Interviewer: The target is a HicA family addiction module toxin from an Omnitrophica bacterium: MPPRKPPVLSGRALVKALESLGYQQVSQRGSHVKLKRRYHEGEHTLVVPLHKELDKGTLGSIINRLKKYIPEETILEALQRHK

The starting design is a 94-residue minibinder: MLSEEGEKVLEKHLKKAFRAFKENPQEYVKLEDDLVSIYYEGFKKGLIKEEDLEDVLELTGKLFEEETGRKAKGWLKVFRSMYRYLYKKAKKEQ

This is the structural model for those sequences.
């Protein structure tokens, strides 16, 4: 019976994973960190809540946005490395 | 449409980049930089053209699978986007 649970990930772990994918923290407002990365087609901005455990919907939404620029398997590998 | 010379040059550099990525998969940004350099220099040297897109993507995907053991499917749209952007960039700088 294979479990269908996605990785459990803190906001801080997600920030570390994003940094390994070329993102840079540019500001923090309260419990939210803004990150930016320059792509060949422009600049991509993400805001990550620094919750101890990210809501799966929030994590999924961020992954879906990243998939426009980075292969999904690469994203998931980075999340796994930093969880 | 991809010339024999363009194919040989791309194959050499793509194989090197994909072998490096296979050995260090955590270095995604390096792979991205290698691909950008390969395509951009190919355009600048006249080895590849905008109309070679599908031929170049076929070669890139084939070599990616051969050298890394990964399926190219989730990667091809990233490669395509790079190619189109870098064509426009190289054209502007001529």
């Amino acid at each position: 019976m294979p479990p269908r649970k996605p990785p459990v990930l803190s906001g801080r772990a997600l920030v570390k994973a994003l940094e390994s994918l070329g993102y840079q923290q540019v500001s923090q407002r309260g419990s939210h960190v803004k990150l930016k990365r320059r792509y060949h087609e422009g600049e991509h901005t993400l805001v990550v809540p620094l919750h101890k455990e990210l809501d799966k919907g929030t994590l999924g939404s961020i992954i879906n946005r990243l998939k426009k620029y980075i292969p999904e398997e690469t994203i998931l590998e980075a999340l796994q490395r930093h969880k | 449409m991809l010339s024999e010379e363009g194919e040989k040059v791309l194959e050499k550099h793509l194989k090197k980049a994909f072998r490096a990525f296979k050995e260090n998969p955590q270095e995604y940004v390096k792979l991205e930089d290698d691909l950008v350099s390969i395509y951009y220099e190919g355009f600048k040297k006249g080895l590849i053209k905008e109309e070679d897109l599908e031929d170049v993507l076929e070669l890139t995907g084939k070599l990616f699978e051969e050298e890394t053991g990964r399926k190219a499917k989730g990667w091809l749209k990233v490669f395509r986007s790079m190619y189109r952007y870098l064509y426009k960039k190289a054209k502007k700088e001529q």

Where do they meet?

Designer: All structures and outcomes here are model predictions, not measurements. The binder's helix 2 meets target Leu21, Arg37, Ile70, Pro71 and Thr74. Helix 4 reaches His40, Glu41, Ile70, Pro71 and Glu73, while binder loops touch Glu73, Glu77 and Arg81.

Interviewer: How does M82E+L86V, in helix 4, look for binding?

Designer: Promising: predicted binding improves, making this the parent sequence. Binder Met82 only grazes target His40, whereas Glu82 hydrogen-bonds to it, a plausible source of the gain. Position 86 makes no lasting contact either way. Binder Val78 loses target Ile70, and binder Tyr85 loses its hydrogen bond to the His40 backbone.

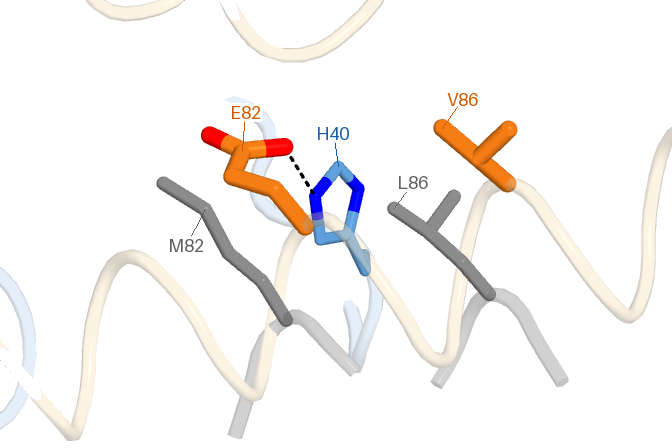
M82E+L86V near target His40, with old side chains gray, new ones orange and target residues blue. Here and below, any dashes link polar atoms that lie close in one sampled model; the discussion ignores those that don't recur across predictions.

Interviewer: How would G42A+E67Y+Y87M change engagement with the target?

Designer: It strengthens predicted engagement and becomes the parent sequence. These positions, in helices 2, 3 and 4, never steadily touch the target, so their contacts don't explain it. Elsewhere, binder Lys77 now rests against target Lys68.

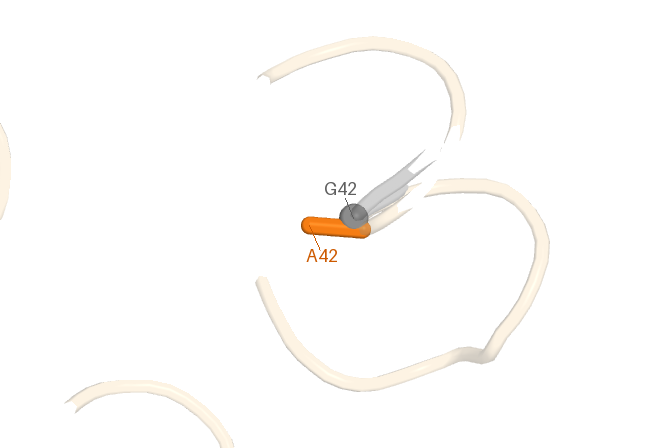
G42A, with no target residue close enough to draw.

Interviewer: Is Y28W+V36D+V78Q likely to hurt the interaction?

Designer: Yes, badly: the model cannot place the binder confidently. Binder Tyr28 sits against target Ile70, Pro71 and Thr74, Val78 against Pro71, and Val36 skims His40. A larger ring and polar replacements for the valines may disrupt this largely nonpolar fit.

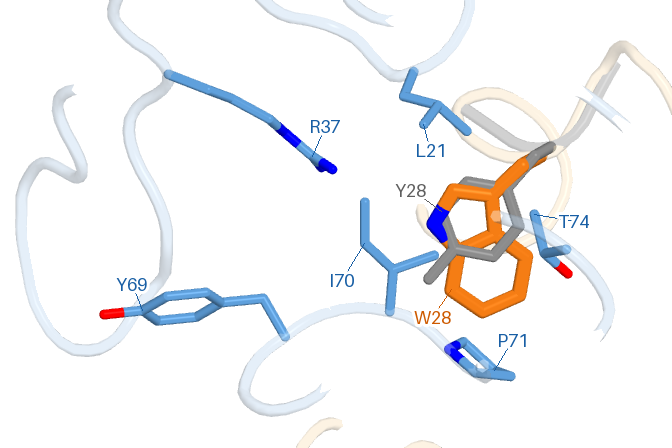
Y28W amid target Leu21, Arg37, Tyr69, Ile70, Pro71 and Thr74.

Interviewer: How does R70E+K77L look?

Designer: Very poor; predicted binding collapses, with no reliable pose. Binder Arg70, in a loop, forms salt bridges with target Glu73 and Glu77, which glutamate would probably repel. Leucine also replaces the lysine lying against target Lys68.

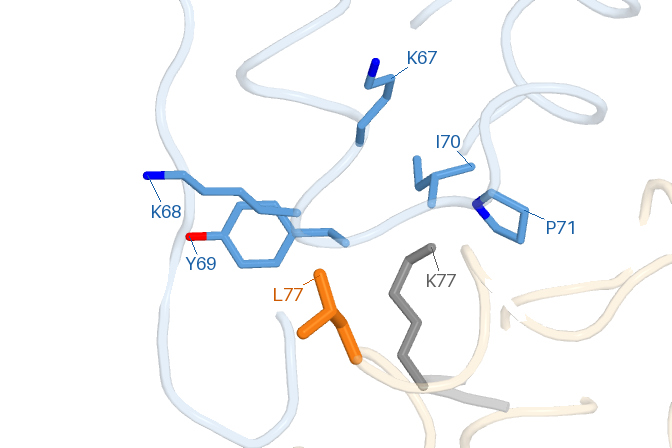
K77L beside target Lys67 through Pro71.

Interviewer: What would Q26K+R70L+E82Y do to engagement?

Designer: Weaken it sharply in the prediction, leaving the pose uncertain. Leucine cannot make binder Arg70's salt bridges, and tyrosine replaces the glutamate bonded to target His40. Binder Gln26, in a loop, leans on target Arg81, where lysine would bring like charges together.

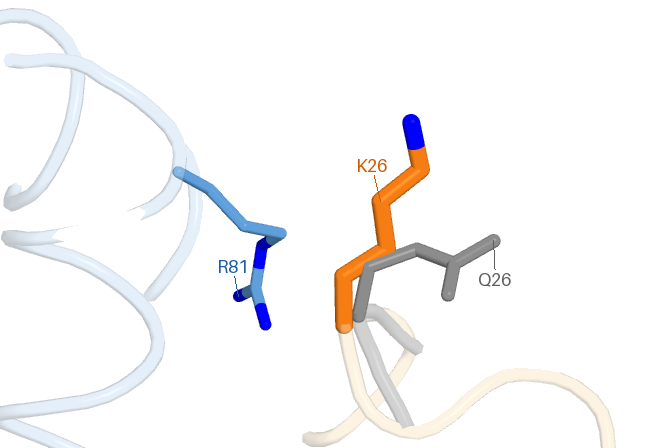
Q26K near target Arg81, with the variant laid onto the earlier design's pose.

Interviewer: Would Q26R+E32D+Y85P hurt?

Designer: Yes, severely, in the model, which finds no trustworthy complex. Binder position 26 again puts positive charge by target Arg81. Aspartate may be too short for binder Glu32's salt bridge to target Arg37. Proline removes the ring against target His40 and could distort helix 4.

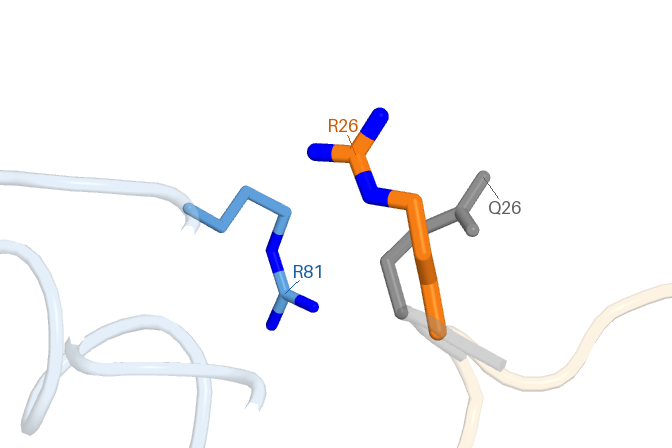
Q26R beside target Arg81.

Interviewer: What is the outlook for W75K+Y85S+K88R?

Designer: Much worse predicted binding, with no dependable placement. Binder Trp75 covers target Pro71 and Glu73 and hydrogen-bonds to the latter. Lysine lacks that broad surface, and serine at 85 offers target His40 little to rest on. Binder Lys88 has no steady contact to lose.

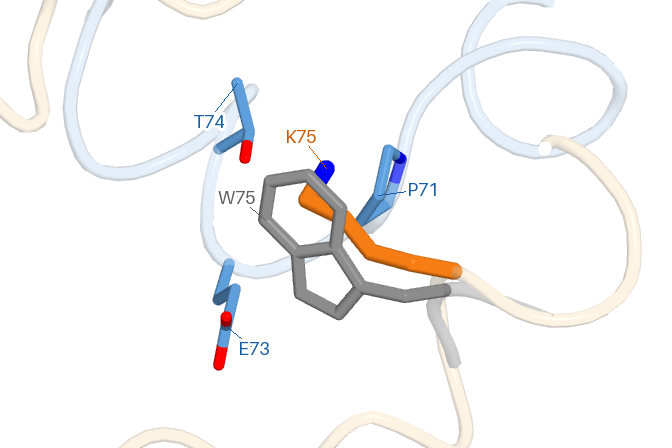
W75K near target Pro71, Glu73 and Thr74, with the variant laid onto the earlier design's pose.

Interviewer: How would E32A+K77D affect engagement?

Designer: It greatly weakens predicted engagement, and the pose is unresolved. Alanine cannot form the salt bridge to target Arg37. Aspartate might seem suited to target Lys68, but it lacks the long chain that binder Lys77 lays against it. Either loss could be responsible.

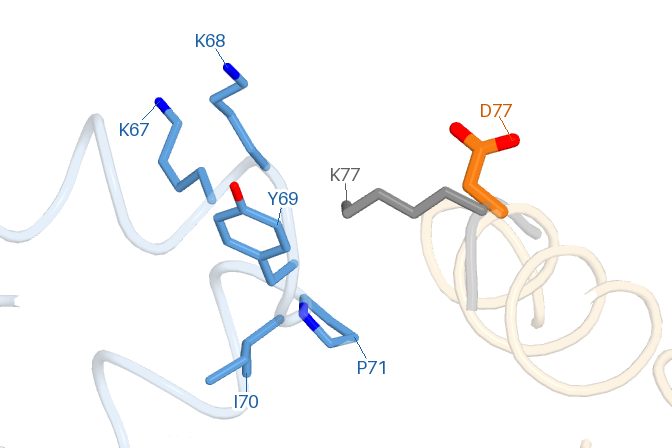
K77D beside target Lys67 through Pro71.

Interviewer: Is R70H+Y85P+K88Y likely to do harm?

Designer: Yes, a great deal is predicted, with no convincing pose. Histidine is shorter than arginine and mostly neutral, probably a poor partner for target Glu73 and Glu77. Proline again replaces the helical residue facing target His40, while binder position 88 starts without a steady contact.

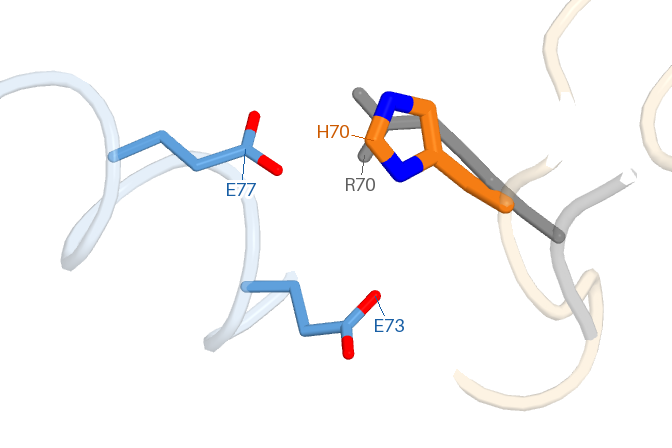
R70H near target Glu73 and Glu77.

Interviewer: How does Y28F+V29I, in helix 2, look?

Designer: Poor; predicted binding deteriorates. Binder Phe28 keeps tyrosine's contacts with target Ile70, Pro71 and Thr74, and Ile29 keeps target Leu21 while adding Gly22. The contacts don't explain the decline, though the missing hydroxyl or extra bulk might matter.

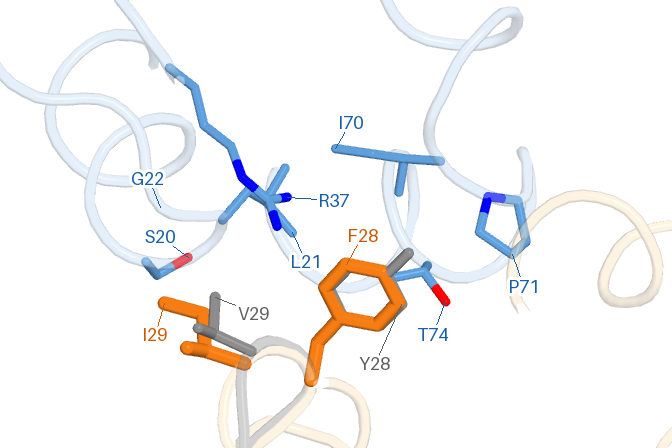
Y28F+V29I with target Ser20, Leu21, Gly22, Arg37, Ile70, Pro71 and Thr74.

Interviewer: How would E32R+R70K+K88R change engagement?

Designer: Predicted engagement falls steeply, and no firm pose emerges. Binder Arg32 would face target Arg37, presumably trading a salt bridge for repulsion. Lysine at 70 keeps the charge but may bridge the target glutamates less well. The mutation at 88 is conservative.

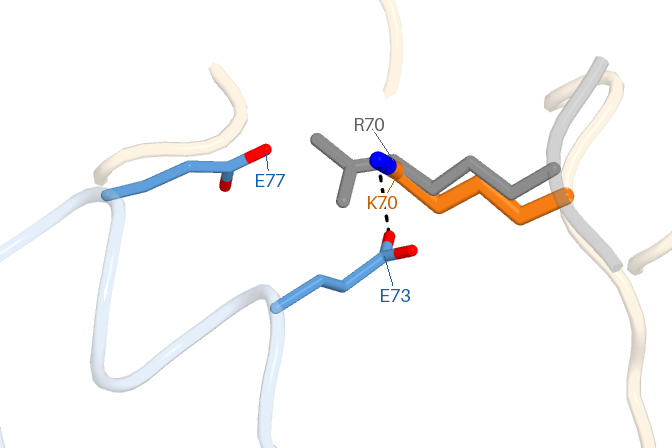
R70K near target Glu73 and Glu77.

Interviewer: Would the loop mutations P25S+R70S damage the interaction?

Designer: Yes, heavily by prediction, with placement in doubt. Binder Pro25 only brushes target Arg81, so suspicion falls on losing Arg70's salt bridges, although removing proline could also loosen its loop.

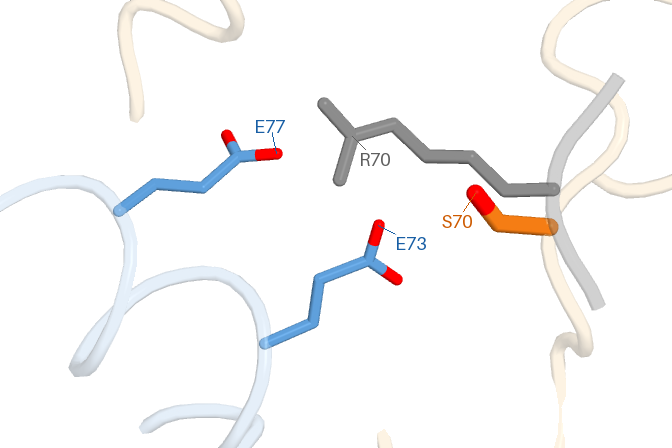
R70S near target Glu73 and Glu77.

Interviewer: How does G74T+K77R+Y85H, in helix 4, look for binding?

Designer: Unfavorable; modelled binding declines. Binder Thr74, like glycine, hardly reaches target Pro71. Arg77 exchanges packing on target Lys68 for a hydrogen bond to the Lys67 backbone. His85 stays against target His40 and adds a hydrogen bond. The new bonds may not repay the lost packing or the cost of shedding water.

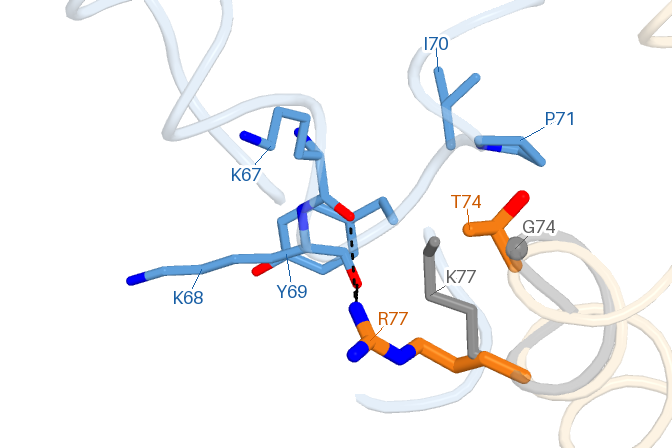
K77R+G74T beside target Lys67 through Pro71.

Interviewer: What would Y28F+R70L+Y85N do to engagement?

Designer: Weaken it greatly, though the model still gives a pose. Binder Phe28 retains tyrosine's partners, and Asn85 still touches target His40. Leu70, however, only grazes target Glu73. The lost salt bridges are the clearest suspect, but no mutation is isolated.

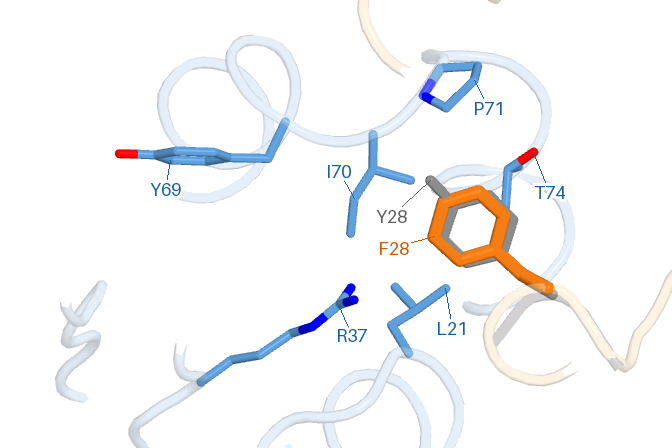
Y28F amid target Leu21, Arg37, Tyr69, Ile70, Pro71 and Thr74.

Interviewer: Is N24K+D33N+Y85F likely to hurt?

Designer: No, it is predicted to help, and becomes the parent sequence. Binder positions 24, in a loop, and 33, in helix 2, make no steady contact before or after. Phe85 sits against target His40 as tyrosine does, suggesting the hydroxyl is dispensable. The contacts don't reveal which mutation brings the gain.

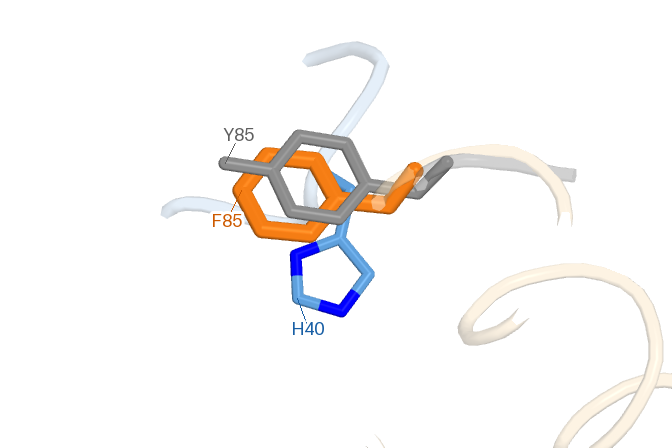
Y85F beside target His40.

Interviewer: And how does Y28H+G74A+F85M look?

Designer: Very poor; predicted binding drops far, without a credible pose. Binder Tyr28 now touches target Leu21 as well as Ile70, Pro71 and Thr74, a patch that smaller, more polar histidine may fill badly. Methionine removes the ring against target His40, and alanine adds bulk where glycine skirts target Pro71.

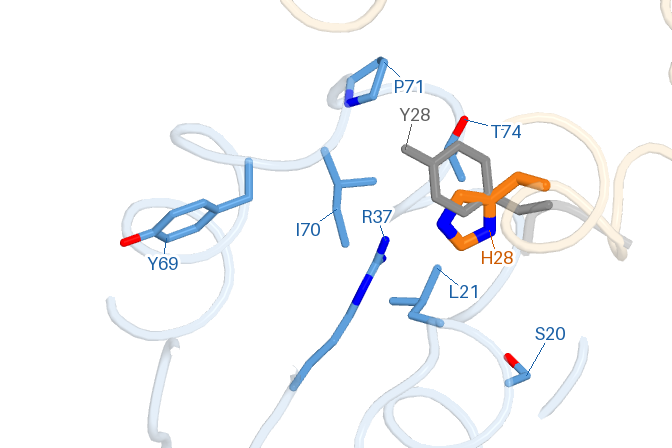
Y28H amid target Ser20, Leu21, Arg37, Tyr69, Ile70, Pro71 and Thr74.

Interviewer: Which design is best overall?

Designer: The one carrying M82E+L86V, G42A+E67Y+Y87M and N24K+D33N+Y85F, predicted to bind far better than the start, with a confident interface: MLSEEGEKVLEKHLKKAFRAFKEKPQEYVKLENDLVSIYYEAFKKGLIKEEDLEDVLELTGKLFEEYTGRKAKGWLKVFRSEYRFVMKKAKKEQ

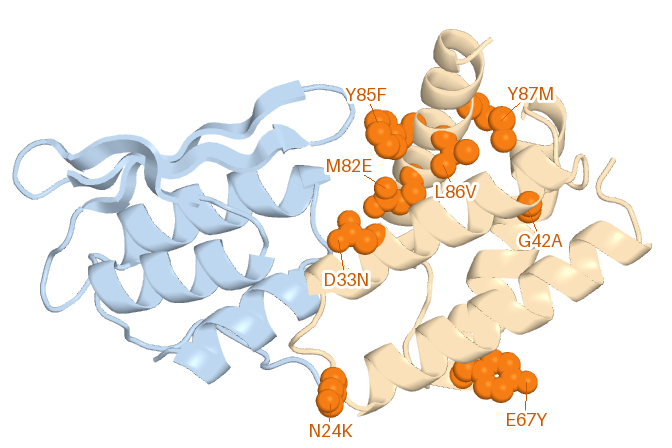
The final complex, target pale blue and binder pale orange, with side chains that differ from the start as orange spheres.

Interviewer: What does this target want from a binder?

Designer: The predictions favor a nonpolar center with complementary charges around it. Binder Tyr28, Val29, Trp75 and Val78 supply aromatic and small aliphatic side chains to the patch around target Leu21, Ile70 and Pro71. Binder Arg70 pairs with target Glu73 and Glu77, and binder Glu32 with target Arg37. Target His40 suits a hydrogen-bonding glutamate at binder position 82 and a phenyl ring at 85. At the edges, binder Gln26 meets target Arg81, Lys77 meets Lys68 and the Lys67 backbone, and Ser81 hydrogen-bonds to Tyr39.

The predictions disfavor replacing binder Tyr28, Glu32, Arg70, Trp75 or Lys77, placing positive charge opposite the target's arginines, and putting proline or small polar residues at 85. Every variant combines mutations, so these preferences for single positions remain inferences.